# Side-chain swaps in a nanobody against a Ferrimicrobium DUF167 protein

The starting design is a nanobody (VHH) of 121 residues, modelled with all three CDR loops against a DUF167 domain-containing protein from Ferrimicrobium sp.

Target sequence: MSEIDASLATMEDRTEEMVDLHVVVRPGRRIERLSRLSDGSLGVEVRARPIEGKANEATTALIAHVGGVPKSSVVLVAGPSARHKVVRVPKRCADRIHEVLPVVDIR

Starting design: QVQLQESGGGLVQAGGSLRLSCAASGRTIGLLLQGWFRQAPGTEREFVAAINWLTGSTYYADSVKGRFTISIDKAKNTVYLQMNSLKPEDTAVYYCAANYFGEIDGGYQYWGQGTQVTVSS

Co-folded model of the target and the binder:
Amino acid sequence: MSEIDASLATMEDRTEEMVDLHVVVRPGRRIERLSRLSDGSLGVEVRARPIEGKANEATTALIAHVGGVPKSSVVLVAGPSARHKVVRVPKRCADRIHEVLPVVDIR
Amino acid sequence: QVQLQESGGGLVQAGGSLRLSCAASGRTIGLLLQGWFRQAPGTEREFVAAINWLTGSTYYADSVKGRFTISIDKAKNTVYLQMNSLKPEDTAVYYCAANYFGEIDGGYQYWGQGTQVTVSS
């Protein structure tokens, strides 16, 4: 009986903390690359062209992949037509990215 | 936190084929690029091939294009290197390597122990 109450802890209680990441996107690259920049933002290189939202899709997919979260939990909240974007992610995604990526200076 | 284990090396006649495997285990979530390097005695380690886990994009050194094929089995967390038309100059220790950020030419964070490939003439 009491085990049932514990197991009904709701998944929709998505009080999961969200954080905003500043992202600098370079579309049309030869590789897919994610890096931490010294100013605390993420550098994102994608092969997708900067047309018809394809670079935005590639950006959110790459962040979700490296951060280990569903793509649907990664939300573009600012800058859909700009190189500088704000992407909202679960805190665990940001924590994972910071854990596994070194800081690099991309000139 | 990530372990890479190569297998499939051995001795083969020139013109023959081998398939190398690299199984990834541990905290593998988010690995982006996984590939192969090789090193013969007295030489620098050189890039052979890589594949992107998210996009499936593949990359090859010029010396192996058309002969080697890299592929991925996501369900098994394993990358394969099919090596055909092998030549004596392919003789080397082959290392599996991986990183989270997609750099092809360097910065690999995890390395296997290596598997010997010997191609006799």

Residues are numbered sequentially along each chain, not by an antibody scheme. The structures and effects described here are model predictions, plausible but untested by experiment.

CDR1 hydrogen-bonds through its backbone to the target's helical residues His65 and Arg96. CDR2 lies across target Ile31, Glu32, Leu62 and His65. CDR3 pairs with the strand backbone at target Leu34, forms a salt bridge with target Arg33 and covers target Val100 to Pro102.

Every swap is in the binder. Each mutant is built on and compared with the baseline, the best design so far.

## p.Leu54Ile

Binder Leu54, in CDR2, rests against target Leu62 and His65. How is p.Leu54Ile predicted to affect recognition of the target?

Result: Predicted recognition suffers badly, and the baseline stays. The model finds no reliable placement for the mutant. Isoleucine is as hydrophobic as leucine but branches nearer the backbone, so this helix surface probably demands a particular shape.

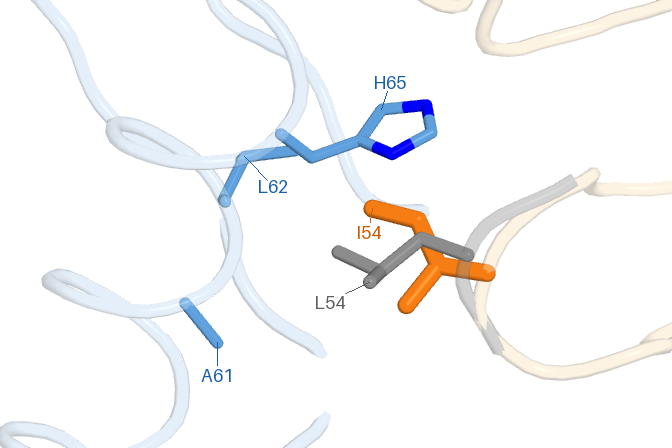
The p.Leu54Ile swap near target Ala61, Leu62 and His65, with the old side chain gray, the new one orange and target residues blue. Each close-up shows one of several predicted models, with close polar atoms joined by dashes; the text goes by what most predictions agree on, which may be fewer bonds.

## p.Ser57Phe

Binder Ser57, in CDR2, only grazes target Glu32 and Arg47. What is p.Ser57Phe expected to do to binding?

Result: It enhances predicted binding and joins the baseline. Phe57 lies against target Arg47. An aromatic ring suits arginine's long chain and flat, charged tip, and it probably covers surface that serine is too short to reach.

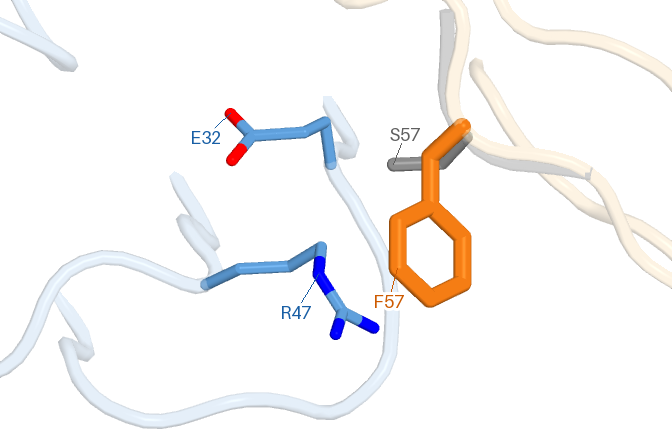
The p.Ser57Phe swap beside target Glu32 and Arg47.

## p.Asn52Ser and p.Tyr100Phe

Binder Asn52, in CDR2, brushes target Glu32. Binder Tyr100, in CDR3, hydrogen-bonds to target Arg96 and leans on target Val100. Is this pair a predicted upgrade over the baseline?

Result: Yes, it is a predicted upgrade, and both swaps are carried forward. Ser52 still only brushes Glu32, while Phe100 gives up the hydrogen bond and nestles against Arg96 and Val100. The ring may matter more than its hydroxyl, but this mutant cannot show which swap brings the gain.

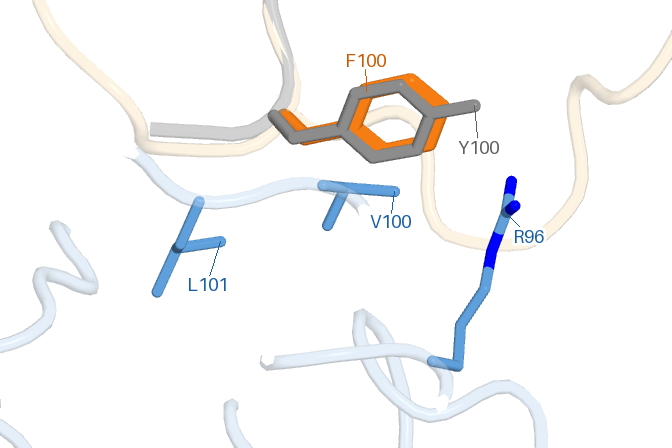
The p.Tyr100Phe swap among target Arg96, Val100 and Leu101.

## p.Leu32Lys

Binder Leu32, in CDR1, sits against target Leu62. Does the p.Leu32Lys mutant retain less predicted affinity than the baseline?

Result: Yes, it is predicted to retain far less, and it is dropped. No dependable complex emerges. Lysine brings a charge to a contact between leucines, and shielding that charge from water is likely to be costly.

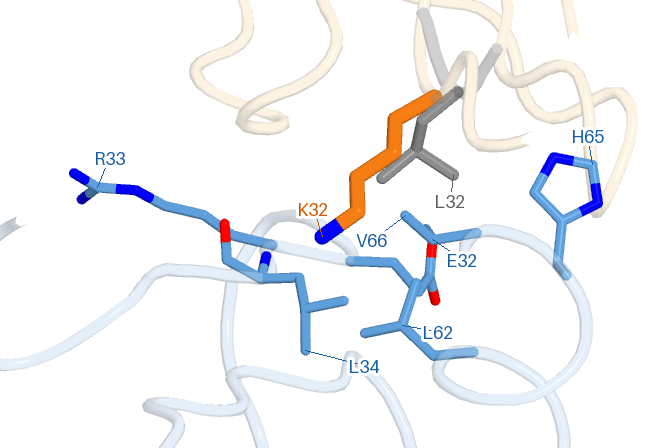
The p.Leu32Lys mutant laid onto the baseline's pose, near target Glu32, Leu34, Leu62 and Val66.

## p.Gly30Ser and p.Thr55Ile

Binder Gly30, in CDR1, lightly contacts target His65 and Val66, and binder Thr55, in CDR2, rests on target Glu32. Do these swaps make the nanobody a weaker binder in the model?

Result: Yes, it is a much weaker predicted binder, and neither swap is kept. Its position on the target becomes uncertain. Serine adds a side chain where there was none, and isoleucine removes a hydroxyl beside an acidic group. Either or both could be responsible.

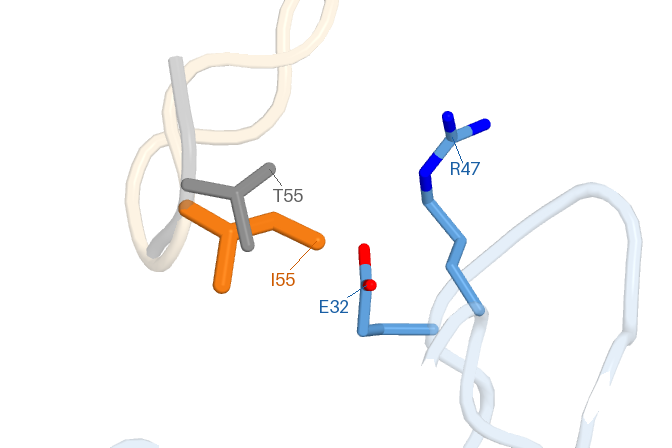
The p.Thr55Ile swap laid onto the baseline's pose, near target Glu32 and Arg47.

## p.Tyr59Trp

In the baseline, binder Tyr59 of CDR2 hydrogen-bonds to the backbone of target Arg30 and lies against target Ile31. If it acquires p.Tyr59Trp, which way is binding predicted to move?

Result: Steeply downward, by prediction, so Tyr59 stays. The model cannot place the mutant with confidence. Tryptophan is aromatic too, but it is wider and lacks the hydroxyl, so it probably cannot match tyrosine's fit against this target loop.

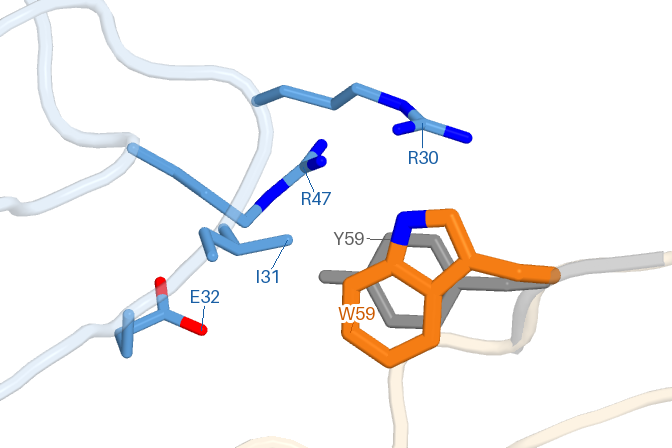
The p.Tyr59Trp mutant laid onto the baseline's pose, near target Arg30, Ile31, Glu32 and Arg47.

## p.Trp53Leu

Binder Trp53, in CDR2, makes only glancing contact with target His65. What effect should p.Trp53Leu have on modelled recognition?

Result: Modelled recognition looks essentially the same, and the baseline is unchanged. Leu53 also just skims His65. Nearby, binder Leu54 picks up contact with target Glu32, and binder Tyr59 settles against target Arg30. The large ring at position 53 seems to contribute little.

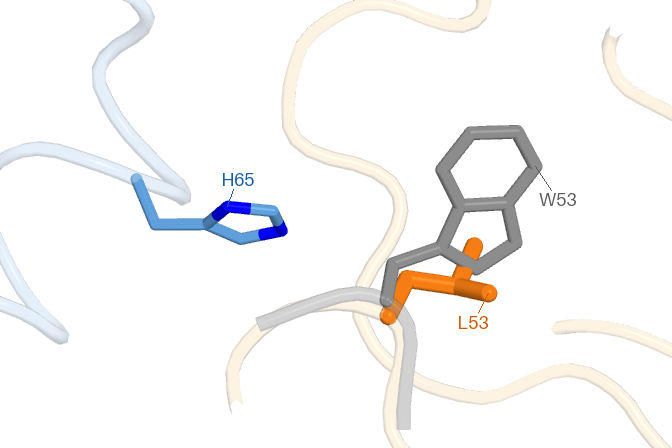
The p.Trp53Leu swap beside target His65.

## p.Gly30Trp

Binder Gly30 passes close to target His65 and Val66 at the end of a helix. What does p.Gly30Trp do to computed binding?

Result: It severely impairs computed binding and is discarded. No trustworthy arrangement of the two proteins is found. The largest side chain may crowd the helix end, or CDR1 may need a backbone conformation that glycine adopts most easily.

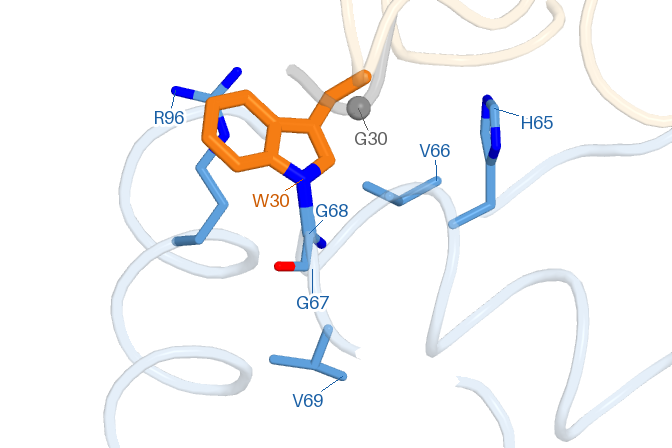
The p.Gly30Trp swap near target His65, Val66, Gly67, Gly68 and Arg96.

## p.Tyr59Asp

Binder Tyr59 spans target Ile31 and the backbone of target Arg30. Is p.Tyr59Asp expected to be an upgrade for binding?

Result: No, it is a large predicted downgrade, and the baseline holds. The mutant has no convincing docked position. An acid might seem suited to a region with arginines, but aspartate is probably too short for the backbone hydrogen bond and too polar to cover Ile31.

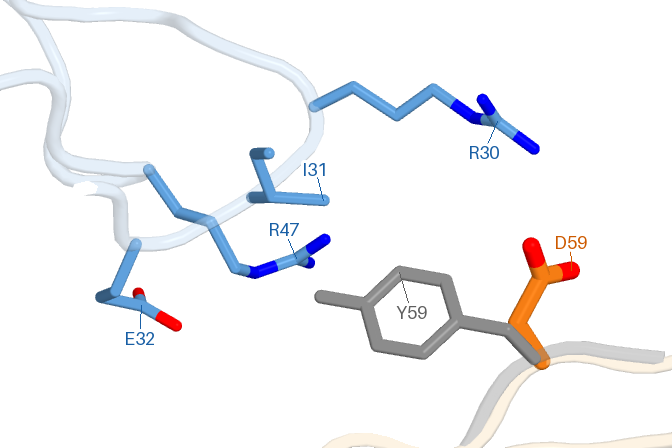
The p.Tyr59Asp mutant laid onto the baseline's pose, near target Arg30, Ile31, Glu32 and Arg47.

## p.Gly30Leu

Binder Gly30 has only slight contact with target His65 and Val66. Does the p.Gly30Leu mutant hold less modelled affinity than the baseline?

Result: Yes, it holds far less in the model, and Gly30 remains. Again the complex cannot be modelled reliably. Since a medium-sized hydrophobic side chain fares as poorly as tryptophan, glycine's slight contact probably does not signal room to fill.

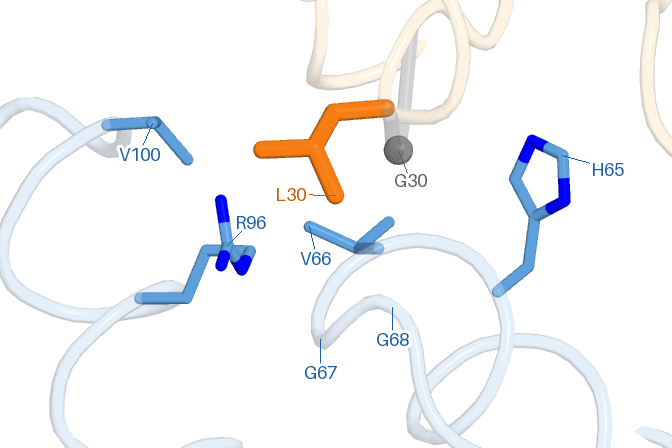
The p.Gly30Leu swap near target His65, Val66, Arg96 and Val100.

## p.Phe101Thr

Binder Phe101, in CDR3, forms a backbone-to-backbone hydrogen bond with target Leu34 and covers target Leu101 and Pro102. Is p.Phe101Thr predicted to make a weaker binder?

Result: No, the prediction is for a stronger one, and this mutant becomes the baseline. Thr101 keeps the backbone bond and the Leu101 contact but loses Pro102. The contacts do not explain the gain. Threonine favors extended backbones, which might help it pair with the target's strand.

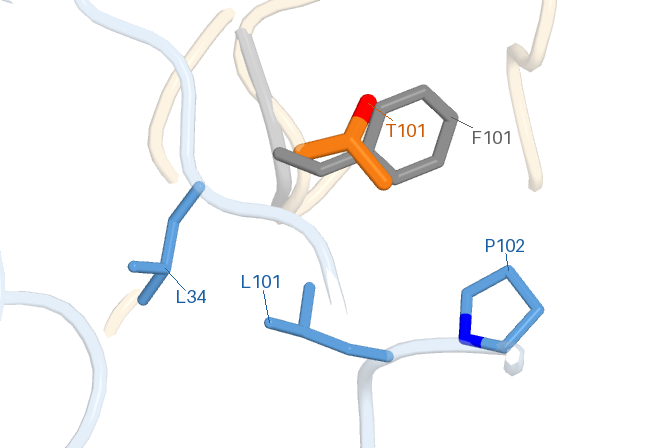
The p.Phe101Thr swap among target Leu34, Leu101 and Pro102.

## p.Tyr59Phe and p.Phe100Trp

Binder Tyr59 engages target Ile31 and the Arg30 backbone, while binder Phe100 lies against target Arg96 and Val100. Where would predicted binding go if the baseline took both swaps?

Result: Predicted binding moves downward, and the pair is set aside. Phe59 keeps the Ile31 contact but, without a hydroxyl, loses the hydrogen bond. Trp100 keeps Val100 but loses Arg96. Either loss could contribute.

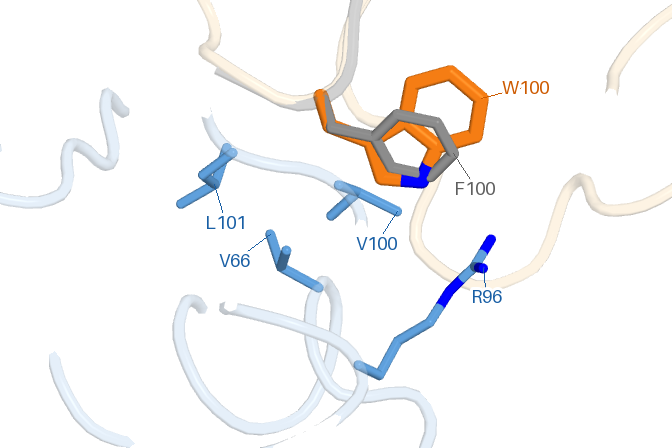
The p.Phe100Trp swap near target Val66, Arg96, Val100 and Leu101.

## p.Gly30Lys and p.Thr101Met

Binder Gly30 skirts target His65 and Val66. Binder Thr101 bonds to the backbone of target Leu34 and touches target Leu101. How do these swaps affect predicted recognition?

Result: Predicted recognition suffers greatly, so neither is adopted. Met101 keeps threonine's contacts, and Lys30 grazes target His65 and Gly68. Binder Ser52 and Thr55 gain hydrogen bonds to target Glu32, but target Arg96 loses its contact with binder Phe100 and its hydrogen bonds to the backbone of binder Arg27 and Ile29. Lys30 plausibly displaces CDR1, though a role for Met101 cannot be excluded.

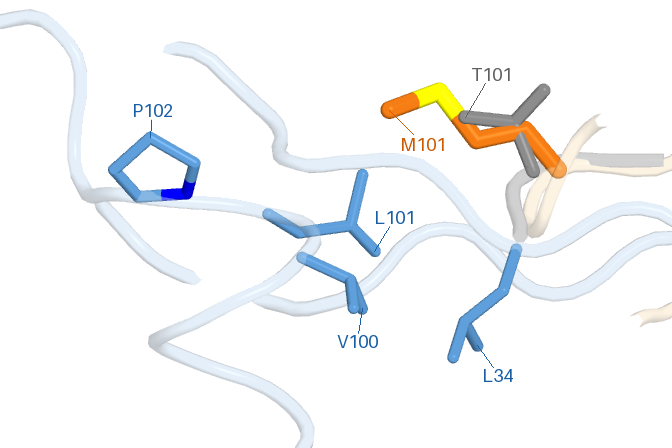
The p.Thr101Met swap among target Leu34, Val100, Leu101 and Pro102.

## p.Phe100Trp

Binder Phe100 rests against target Arg96 and Val100. What is p.Phe100Trp alone expected to do to binding?

Result: It impairs predicted binding, and Phe100 stays. Trp100 touches both target residues here, so the contacts do not account for the decline. The larger ring may simply fit less well. This swap could explain the drop seen with p.Tyr59Phe, leaving the value of Tyr59's hydroxyl unsettled.

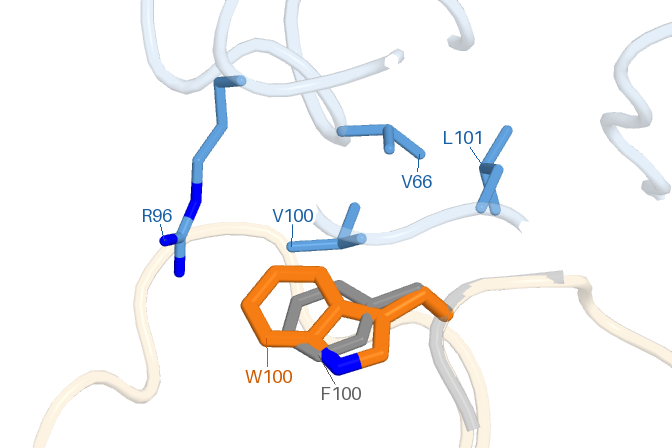
The lone p.Phe100Trp swap near target Val66, Arg96, Val100 and Leu101.

## p.Leu32Trp

Binder Leu32 makes a hydrophobic contact with target Leu62. Does the model treat p.Leu32Trp as an upgrade?

Result: No, it is a major predicted downgrade and is not kept. Trp32 reaches target Glu32, Arg33, Leu34 and Val66 as well as Leu62, but CDR2 contacts change. Binder Leu54 loses target Leu62, binder Thr55 loses target Glu32, and binder Tyr59 shifts its hydrogen bond from target Arg30 to Arg47. The bulky ring probably gains surface by pushing its neighbors out of place.

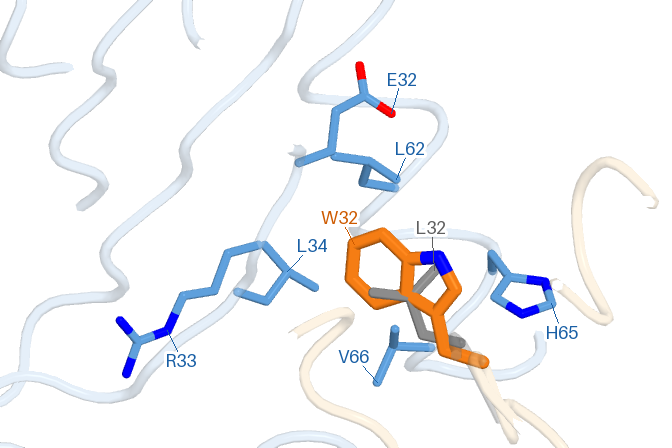
The p.Leu32Trp swap among target Glu32, Arg33, Leu34, Leu62, His65 and Val66.

## p.Trp53Asn and p.Thr55Lys

In CDR2, binder Trp53 skims target His65 and binder Thr55 leans on target Glu32. Is the double mutant expected to retain less affinity than the baseline?

Result: No, it retains about the same predicted affinity, and the baseline stands. Asn53 still skims His65, and Lys55 adds a salt bridge to its contact with Glu32. Binder Phe57 now meets Glu32 too, and binder Tyr59 hydrogen-bonds to target Arg47. The salt bridge may only repay the cost of shedding water, or the swaps may offset each other.

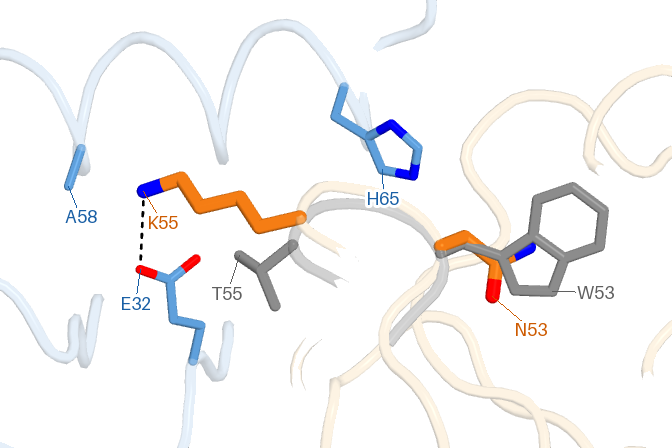
The p.Thr55Lys and p.Trp53Asn swaps near target Glu32, Ala58 and His65.

## p.Leu31Tyr and p.Leu54Trp

Binder Leu31, in CDR1, hydrogen-bonds through its backbone to target His65, and binder Leu54 sits against target Leu62 and His65. Do these swaps weaken predicted binding?

Result: Yes, predicted binding is much weaker, and both are rejected. Tyr31 keeps the backbone bond, Trp54 extends its contacts to target Glu32 and Ala61, and binder Leu32 gains target His65 and Val66. However, binder Tyr59 loses its bond to the backbone of target Arg30. The added bulk may shift the loops, but neither swap can be singled out.

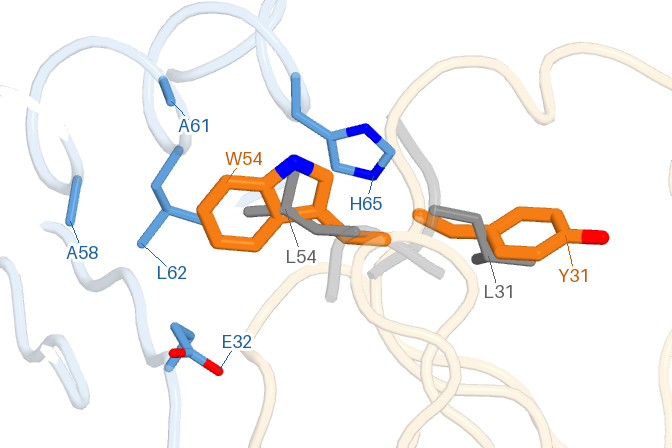
The p.Leu54Trp and p.Leu31Tyr swaps near target Glu32, Ala61, Leu62 and His65.

## p.Phe100Tyr

Binder Phe100 contacts target Arg96 and Val100. If p.Phe100Tyr restores the starting residue, which way is binding expected to move?

Result: Predicted binding stays about flat, so the baseline keeps Phe100. Tyr100 holds both contacts and regains the hydrogen bond to Arg96, to no evident benefit. This hints that p.Asn52Ser supplied the earlier joint gain, although position 101 has since changed and Ser52 is never tested alone.

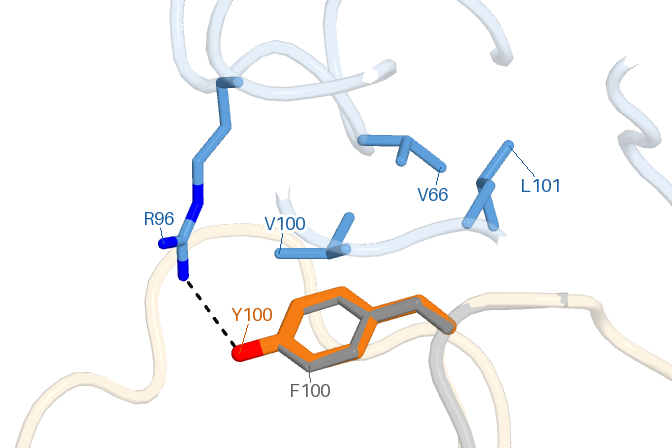
The p.Phe100Tyr swap near target Val66, Arg96, Val100 and Leu101.

## The best design and what the target wants

The best design carries p.Asn52Ser, p.Ser57Phe, p.Tyr100Phe and p.Phe101Thr. It is predicted to bind far better than the starting design, with a confidently modelled interface.

Final design: QVQLQESGGGLVQAGGSLRLSCAASGRTIGLLLQGWFRQAPGTEREFVAAISWLTGFTYYADSVKGRFTISIDKAKNTVYLQMNSLKPEDTAVYYCAANFTGEIDGGYQYWGQGTQVTVSS

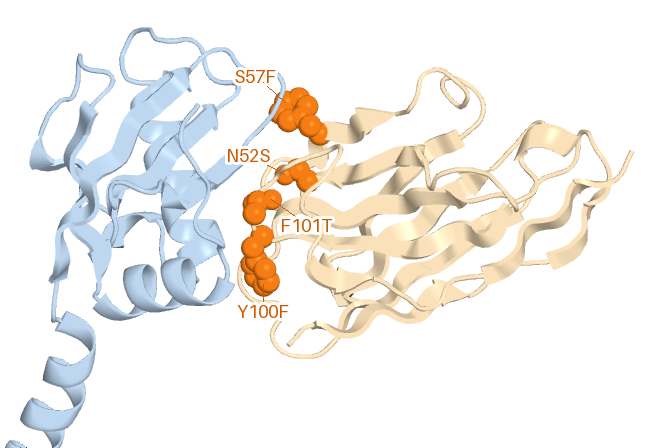
The whole final complex, with the target pale blue, the binder pale orange and side chains that differ from the start as orange spheres.

Against the helix bearing target Leu62, His65 and Val66, the predictions favor leucine at binder positions 32 and 54, and glycine at 30, which lets CDR1 lie close. They favor phenylalanine at binder position 57 against target Arg47, and tyrosine at 59 against target Arg30 and Ile31.

In CDR3, they favor phenylalanine or tyrosine at binder position 100, beside target Arg96 and Val100, and threonine over phenylalanine at 101, where the backbone pairs with target Leu34. The salt bridges from binder Arg27 to target Glu99 and from binder Glu103 to target Arg33 persist but are untested. Binder position 53 appears tolerant, and 55 accepts lysine, at least alongside Asn53.

The predictions argue against a side chain at binder position 30, lysine at 32, isoleucine at 54, aspartate at 59, and tryptophan at 32, 59 or 100. They favor side chains that fit without disturbing neighboring contacts over those that merely touch more of the target.